Editing a nanobody against acyl-coenzyme A thioesterase 13

The target is acyl-coenzyme A thioesterase 13 from Mycenaceae: MHLSPSIAPNIRDAVSNFRGLYGADPIPSGSGFGDAIFARLLVTEASVSQDTDSGRVSGRLVAEIDVEHDMLNGMGNVQGGCTSTLIDIGSTLCFMAAYNGTHVSQSLNVVYHSPATLGDKLRIISTTLSIGTRVITARTEIWNATRHRLAASGVHIKMTPTGGASRL

The starting nanobody, numbered sequentially like the target, is: QVQLQESGGGLVQAGGSLRLSCAASGTISSSNSMGWYRQAPGKQREWVAGILSNGVTLYADFVKGRFTISRDNAKNTVFLQMNSLKPEDTAVYYCNRIPLDDGDDPYPWGKGTQVTVSS

Everything said here about structures and binding comes from computed predictions, not from measurements.

1. We begin with binder Ser53 to Val, in CDR2, and predicted affinity is about the same. The serine hydrogen-bonds to the backbone of target Asn100, while valine, which has no hydroxyl, rests against that residue instead. This target loop seems to accept either kind of contact. The starting design remains the current lead.

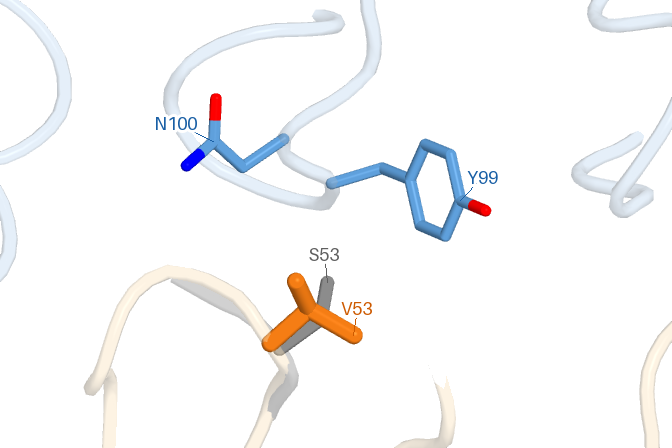
Ser53 to Val beside target Tyr99 and Asn100, with the old side chain gray, the new one orange and target residues blue. Only one of the repeated predictions is pictured each time, with dashes for its possible hydrogen bonds; the text counts only contacts that most of the models share.

2. Binder Leu52 to Ile, Ser53 to Tyr and Asp102 to Glu are together predicted to be damaging. In the current lead, Leu52 lies against target Val57 and Ala98, while Asp102, in CDR3, hydrogen-bonds to target Thr133 and the backbone of Thr133 and Arg134. Reshaping either side chain could spoil the fit, as could a bulky ring at 53. The variant has no reliable placement on the target, so we cannot tell which.

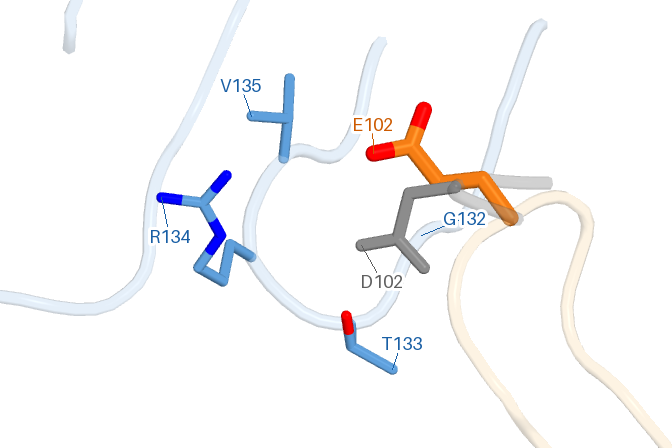
Asp102 to Glu, with target Gly132, Thr133, Arg134 and Val135.

3. Next is binder Ser33 to Asn, in CDR1, which leaves predicted affinity essentially unchanged. The serine has no lasting contact with the target, and the longer asparagine only grazes target Val57, apparently too lightly to matter. We keep the current lead.

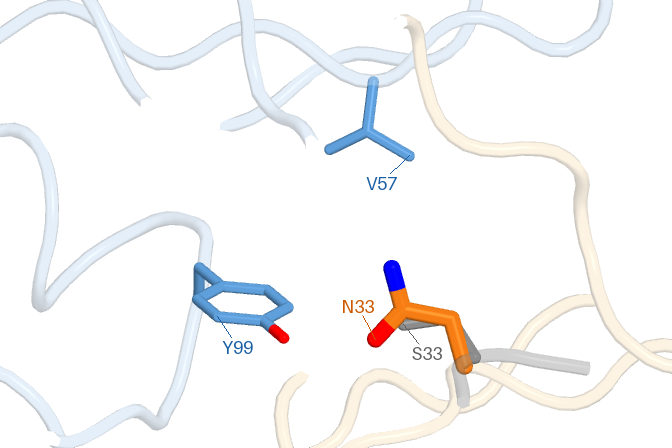
Ser33 to Asn, with target Val57 and Tyr99.

4. Binder Tyr59 to Phe, in CDR2, is predicted to be tolerated, without any gain. Neither ring holds a contact with the target, so the hydroxyl seems dispensable here. A hydrogen bond does appear nearby, from binder Thr57 to target Asn10, but the edit is not kept.

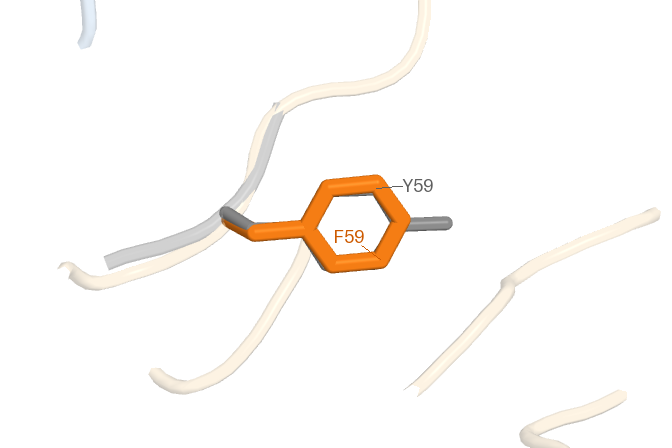
Tyr59 to Phe, with no target residue near enough to be drawn.

5. With binder Gly50 to Glu, Gly55 to Arg and Pro99 to Ala, predicted affinity is lower. Originally, binder Gly50 makes no stable contact, binder Gly55 brushes target Asn10, and binder Pro99 sits against target Gly55. The variant cannot be positioned with confidence. Large charged side chains in place of glycines may crowd CDR2, and losing the proline may loosen CDR3, but these effects cannot be separated.

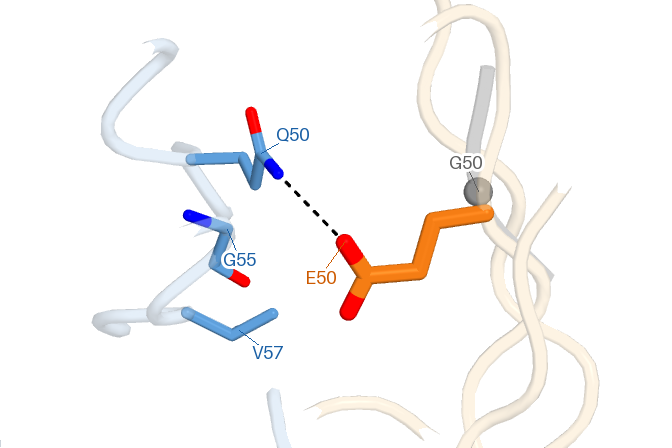
Binder Gly50 to Glu, with target Gln50, Gly55 and Val57.

6. Binder Gly55 to Asp, on its own, makes no real difference to predicted affinity. Like the glycine, the aspartate only skims target Asn10. This position at the edge of the interface can therefore take a side chain, though this one brings no benefit and is set aside.

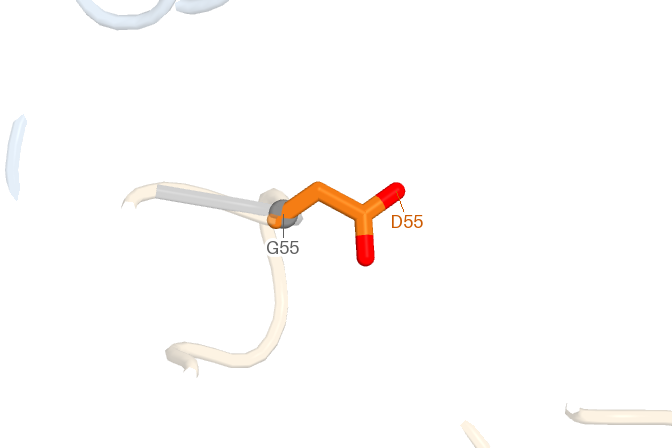
Binder Gly55 to Asp, with no target residue close enough to show.

7. Now take binder Asp101 to Tyr, in CDR3: predicted affinity is far lower. The aspartate forms a salt bridge with target Arg56, lies against Ser130 and hydrogen-bonds to the backbone of Ile131, including a bond from its own main chain. With tyrosine, no dependable binding arrangement emerges. Because this is a single edit, we can pin the loss on this position, probably because a large neutral ring cannot replace a carboxylate beside the arginine.

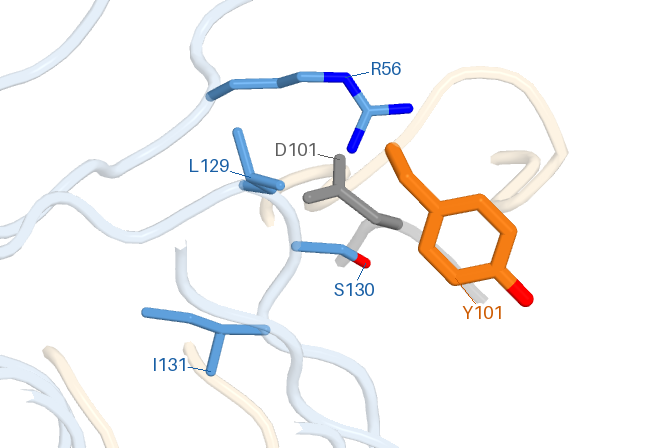
Asp101 to Tyr, with target Arg56, Leu129, Ser130 and Ile131.

8. Pairing binder Leu52 to Val with Asp102 to Glu is predicted to be damaging, and it leaves the binding geometry uncertain. Valine may be too short to reach target Val57 and Ala98 as leucine does, and glutamate may overshoot the hydrogen bonds at target Thr133. Variant 2 also carries Glu102, but it alters Leu52 as well, so either position could be responsible.

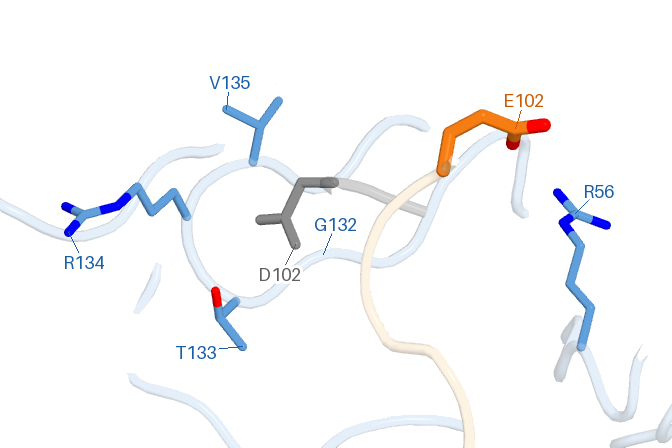
Asp102 to Glu, laid onto the earlier design's pose, with target Arg56, Gly132, Thr133, Arg134 and Val135.

9. Binder Ser53 to Val, Leu58 to Val and Asp104 to Thr give a higher predicted affinity, and this variant becomes the current lead. Val53 gives up the serine's hydrogen bond and leans on target Tyr99. Val58, in CDR2, keeps the leucine's nonpolar contact with target Val48, and Thr104, in CDR3, just reaches target Thr133, where the aspartate had no steady partner.

Elsewhere, binder Asn54 and Thr57 gain backbone hydrogen bonds to target Tyr99 and Asn10 respectively, and binder Tyr37 meets target Ser54, while binder Asp102 loses its bond to target Arg134. CDR2 may be seated better overall, but no single edit can take the credit.

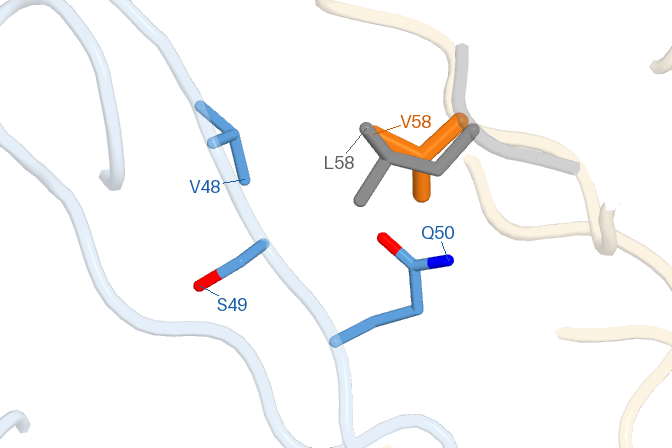
Leu58 to Val, with target Val48, Ser49 and Gln50.

10. Predicted affinity is much lower with binder Asn54 to Pro, Thr57 to Gly and Asp101 to Glu. In the current lead, Asn54 hydrogen-bonds to the backbone of target Met96, Ala97 and Tyr99, and Thr57 bonds to target Asn10. Proline has neither a side-chain amide nor a backbone NH to offer, and glycine drops the threonine's hydroxyl, whereas glutamate preserves the charge at 101. The CDR2 edits are thus plausible causes, although the complex is too uncertain to check.

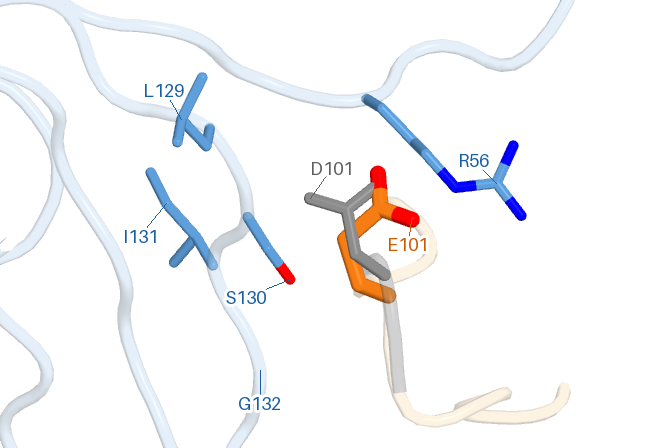
Asp101 to Glu, with target Arg56, Leu129, Ser130, Ile131 and Gly132.

11. Binder Thr57 to Ser together with Asp101 to Val is predicted to be severely damaging, and no credible complex results. Serine retains a hydroxyl that could still serve target Asn10, but valine cannot form a salt bridge with target Arg56. Given variant 7, the lost charge is the likelier explanation.

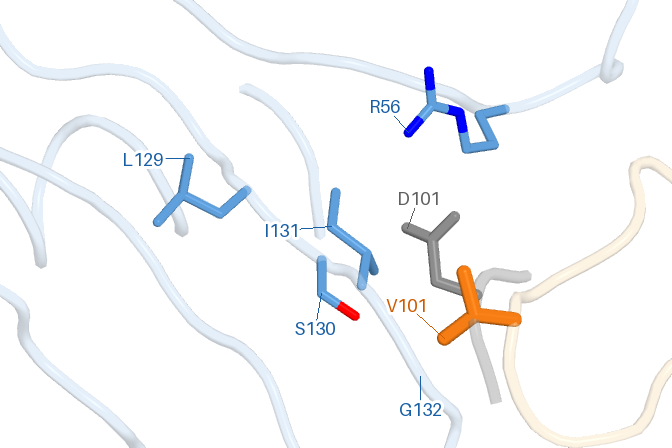
Asp101 to Val, with target Arg56, Leu129, Ser130, Ile131 and Gly132.

12. The combination of binder Val53 to Asn, Val58 to Leu and Asp101 to Glu is predicted to be tolerated, with no net gain, so the current lead stands. Glu101 keeps the salt bridge to target Arg56 and the main-chain bond to Ile131. Asn53 touches target Tyr99 and bonds to the backbone of Asn100, and Leu58 still meets target Val48. In the framework, binder Tyr37 and Trp47 let go of target Ser54, while Trp47 bonds to target Gln50.

Position 101 seems to need the negative charge more than an exact length, which points further toward the CDR2 edits in variant 10.

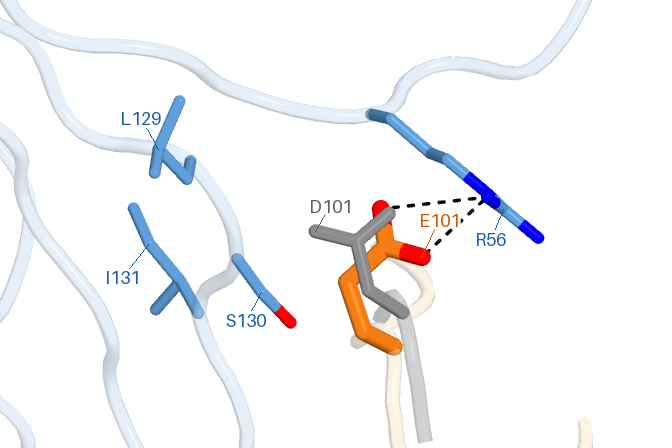
Asp101 to Glu, with target Arg56, Leu129, Ser130 and Ile131.

13. For binder Ser31 to Met, Val53 to Ile and Asp101 to Pro, predicted affinity is far lower. Beforehand, Ser31 in CDR1 grazes target Tyr99 and Val53 rests on it; afterward, the nanobody has no well-defined position. Larger side chains might crowd that tyrosine. The stronger suspect is proline, which removes both the charge facing target Arg56 and a backbone NH that could bond to the Ile131 strand.

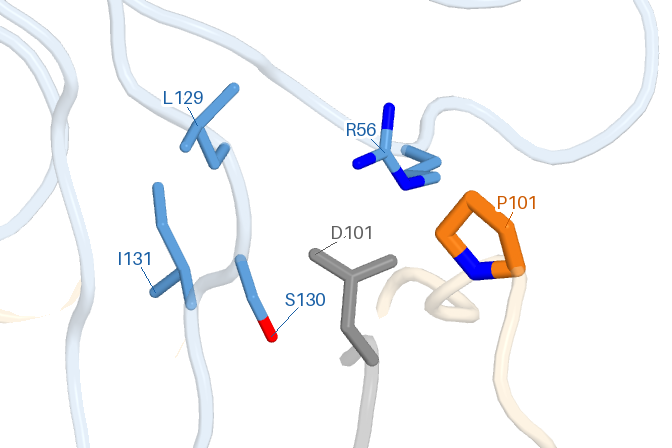
Asp101 to Pro, laid onto the earlier design's pose, with target Arg56, Leu129, Ser130 and Ile131.

14. Two CDR1 edits, binder Asn32 to Asp and Ser33 to Asn, are predicted to be advantageous, and both pass into the current lead. Position 32 has no sustained target contact before or after, but Asn33 now lies against target Tyr99, which the serine did not. That contact may help. Yet Asn33 alone changes little in variant 3, so the gain could also depend on Asp32 or on the edits from variant 9.

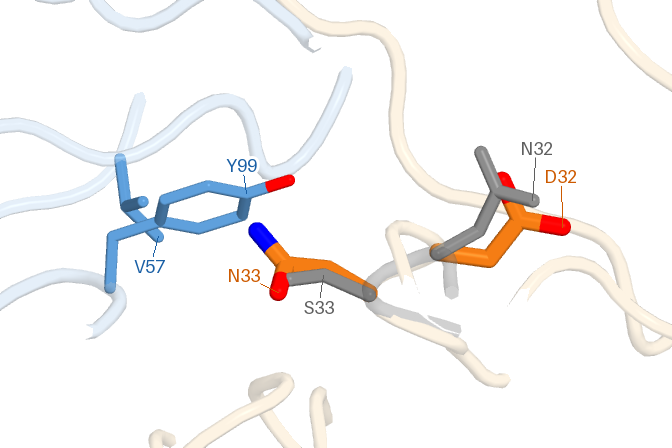
Ser33 to Asn and Asn32 to Asp, with target Val57 and Tyr99.

15. Binder Asn33 to Ser, Val53 to Gly and Thr104 to Asp leave predicted affinity much lower. In the current lead, Asn33 and Val53 both touch target Tyr99, Val53 also meets Asn100, and Thr104 brushes target Thr133. Shrinking the first two may strip support from around the tyrosine, and glycine may make CDR2 more flexible. With no trustworthy structure for the variant, this remains an inference.

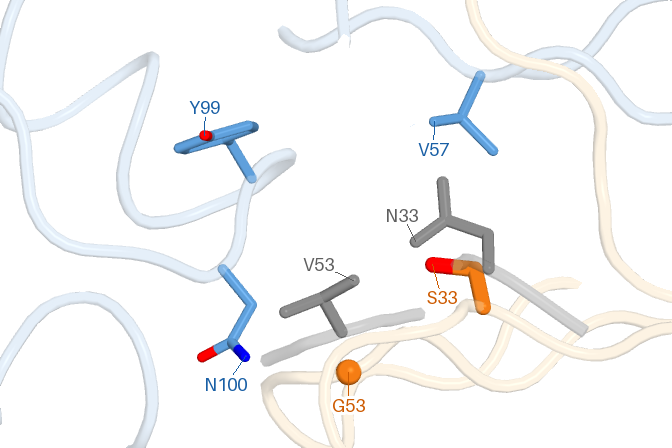
Val53 to Gly and Asn33 to Ser, with target Val57, Tyr99 and Asn100.

16. A large drop in predicted affinity follows binder Ser31 to Ala, Leu52 to Tyr and Asp101 to Asn, and the placement is unresolved. Ser31 bonds to target Tyr99 through its backbone, which alanine could in principle still do. Tyrosine may be too large for the leucine's place against target Val57 and Ala98. Asparagine has the shape of aspartate without its charge, so the result fits a need for the salt bridge to target Arg56, without isolating it.

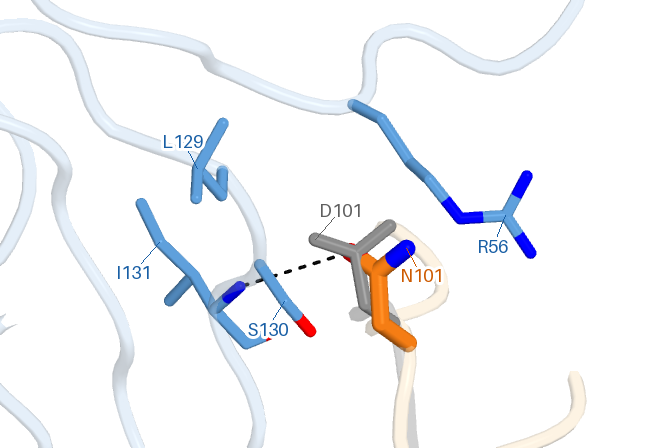
Asp101 to Asn, with target Arg56, Leu129, Ser130 and Ile131.

17. Binder Val53 to Leu with Asn54 to Gly is predicted to be strongly damaging. Leu53 still touches target Tyr99, though no longer Asn100. Asn54 lay against target Ala14 and Tyr99 and bonded to the backbone of Met96, Ala97 and Tyr99, whereas glycine only skims Tyr99 and Asn100. Binder Ser31 and Leu100 also lose target Tyr99, and binder Val56 loses target Ile11. The asparagine's amide probably anchors CDR2 at the end of this target helix, although Leu53 may share in the loss.

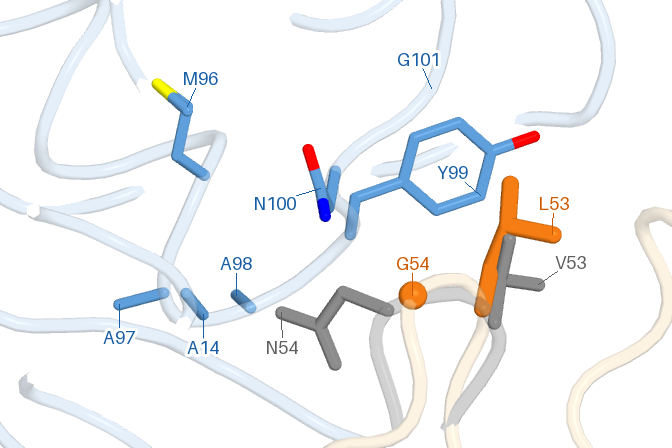
Asn54 to Gly and Val53 to Leu, with target Ala14, Met96, Ala97, Ala98, Tyr99 and Asn100.

18. With binder Pro106 to Thr, in CDR3, predicted affinity is higher, and the edit joins the current lead. Neither residue keeps a contact with the target, so the contacts do not explain the gain. Removing the proline's rigid ring might let the loop settle more favorably.

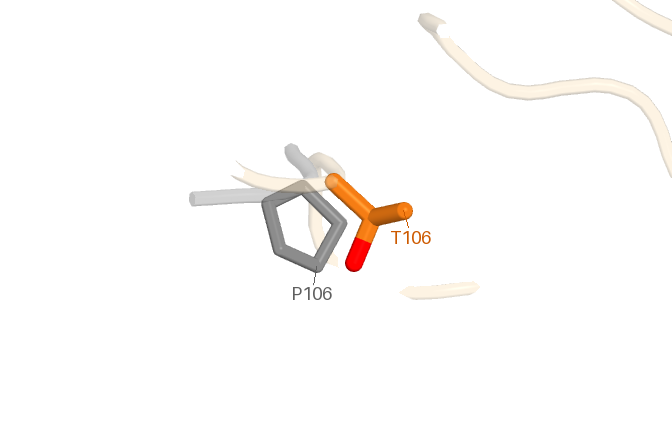
Pro106 to Thr, with no target residue within drawing range.

The best design overall is variant 18, carrying Asn32 to Asp, Ser33 to Asn, Ser53 to Val, Leu58 to Val, Asp104 to Thr and Pro106 to Thr. Its predicted affinity is far higher than that of the starting design, and its interface is modelled with moderate confidence.

Its sequence is: QVQLQESGGGLVQAGGSLRLSCAASGTISSSDNMGWYRQAPGKQREWVAGILVNGVTVYADFVKGRFTISRDNAKNTVFLQMNSLKPEDTAVYYCNRIPLDDGTDTYPWGKGTQVTVSS

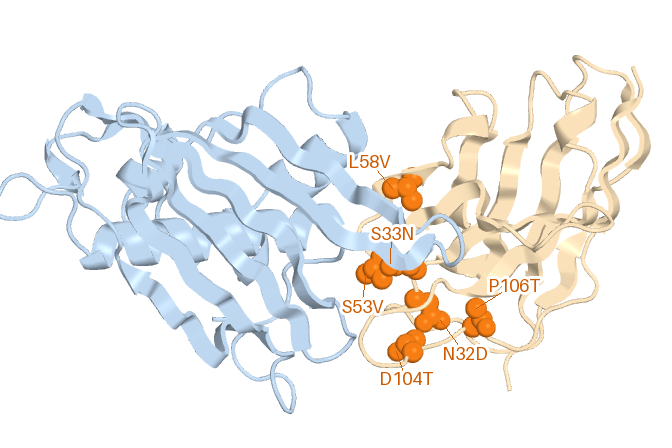
The whole final complex, with the target pale blue, the binder pale orange and side chains that differ from the start as orange spheres.

So what does this target want? In CDR3, the predictions favor an acidic residue at binder position 101, paired with target Arg56, with its main chain bonded to target Ile131. Aspartate serves, and glutamate is tolerated in one combination. On either side, binder Leu100 supplies nonpolar contact with target Tyr99 and Ile131 through Thr133, and binder Asp102 hydrogen-bonds to target Thr133.

In CDR2, they favor binder Asn54, whose amide suits the target backbone around Met96 and Ala97, and Thr57 bonded to target Asn10. Aliphatic side chains meet nonpolar patches: binder Leu52 against target Val57 and Ala98, Val56 against target Ile11, and Val58 or leucine against target Val48. Modestly sized binder residues, Asn33 and Val53, gather around target Tyr99, while framework Tyr37 and Trp47 meet target Ser54.

Above all, the predictions argue against removing the charge at binder position 101. Variants that replace binder Asn54, Leu52 or Asp102, or put glycine or tyrosine at 53, are also predicted to bind less well, though those edits are only seen in combination. Binder positions 55 and 59 have some room for change, and the predicted benefit of Thr106 suggests that residues away from the contact surface are worth exploring too.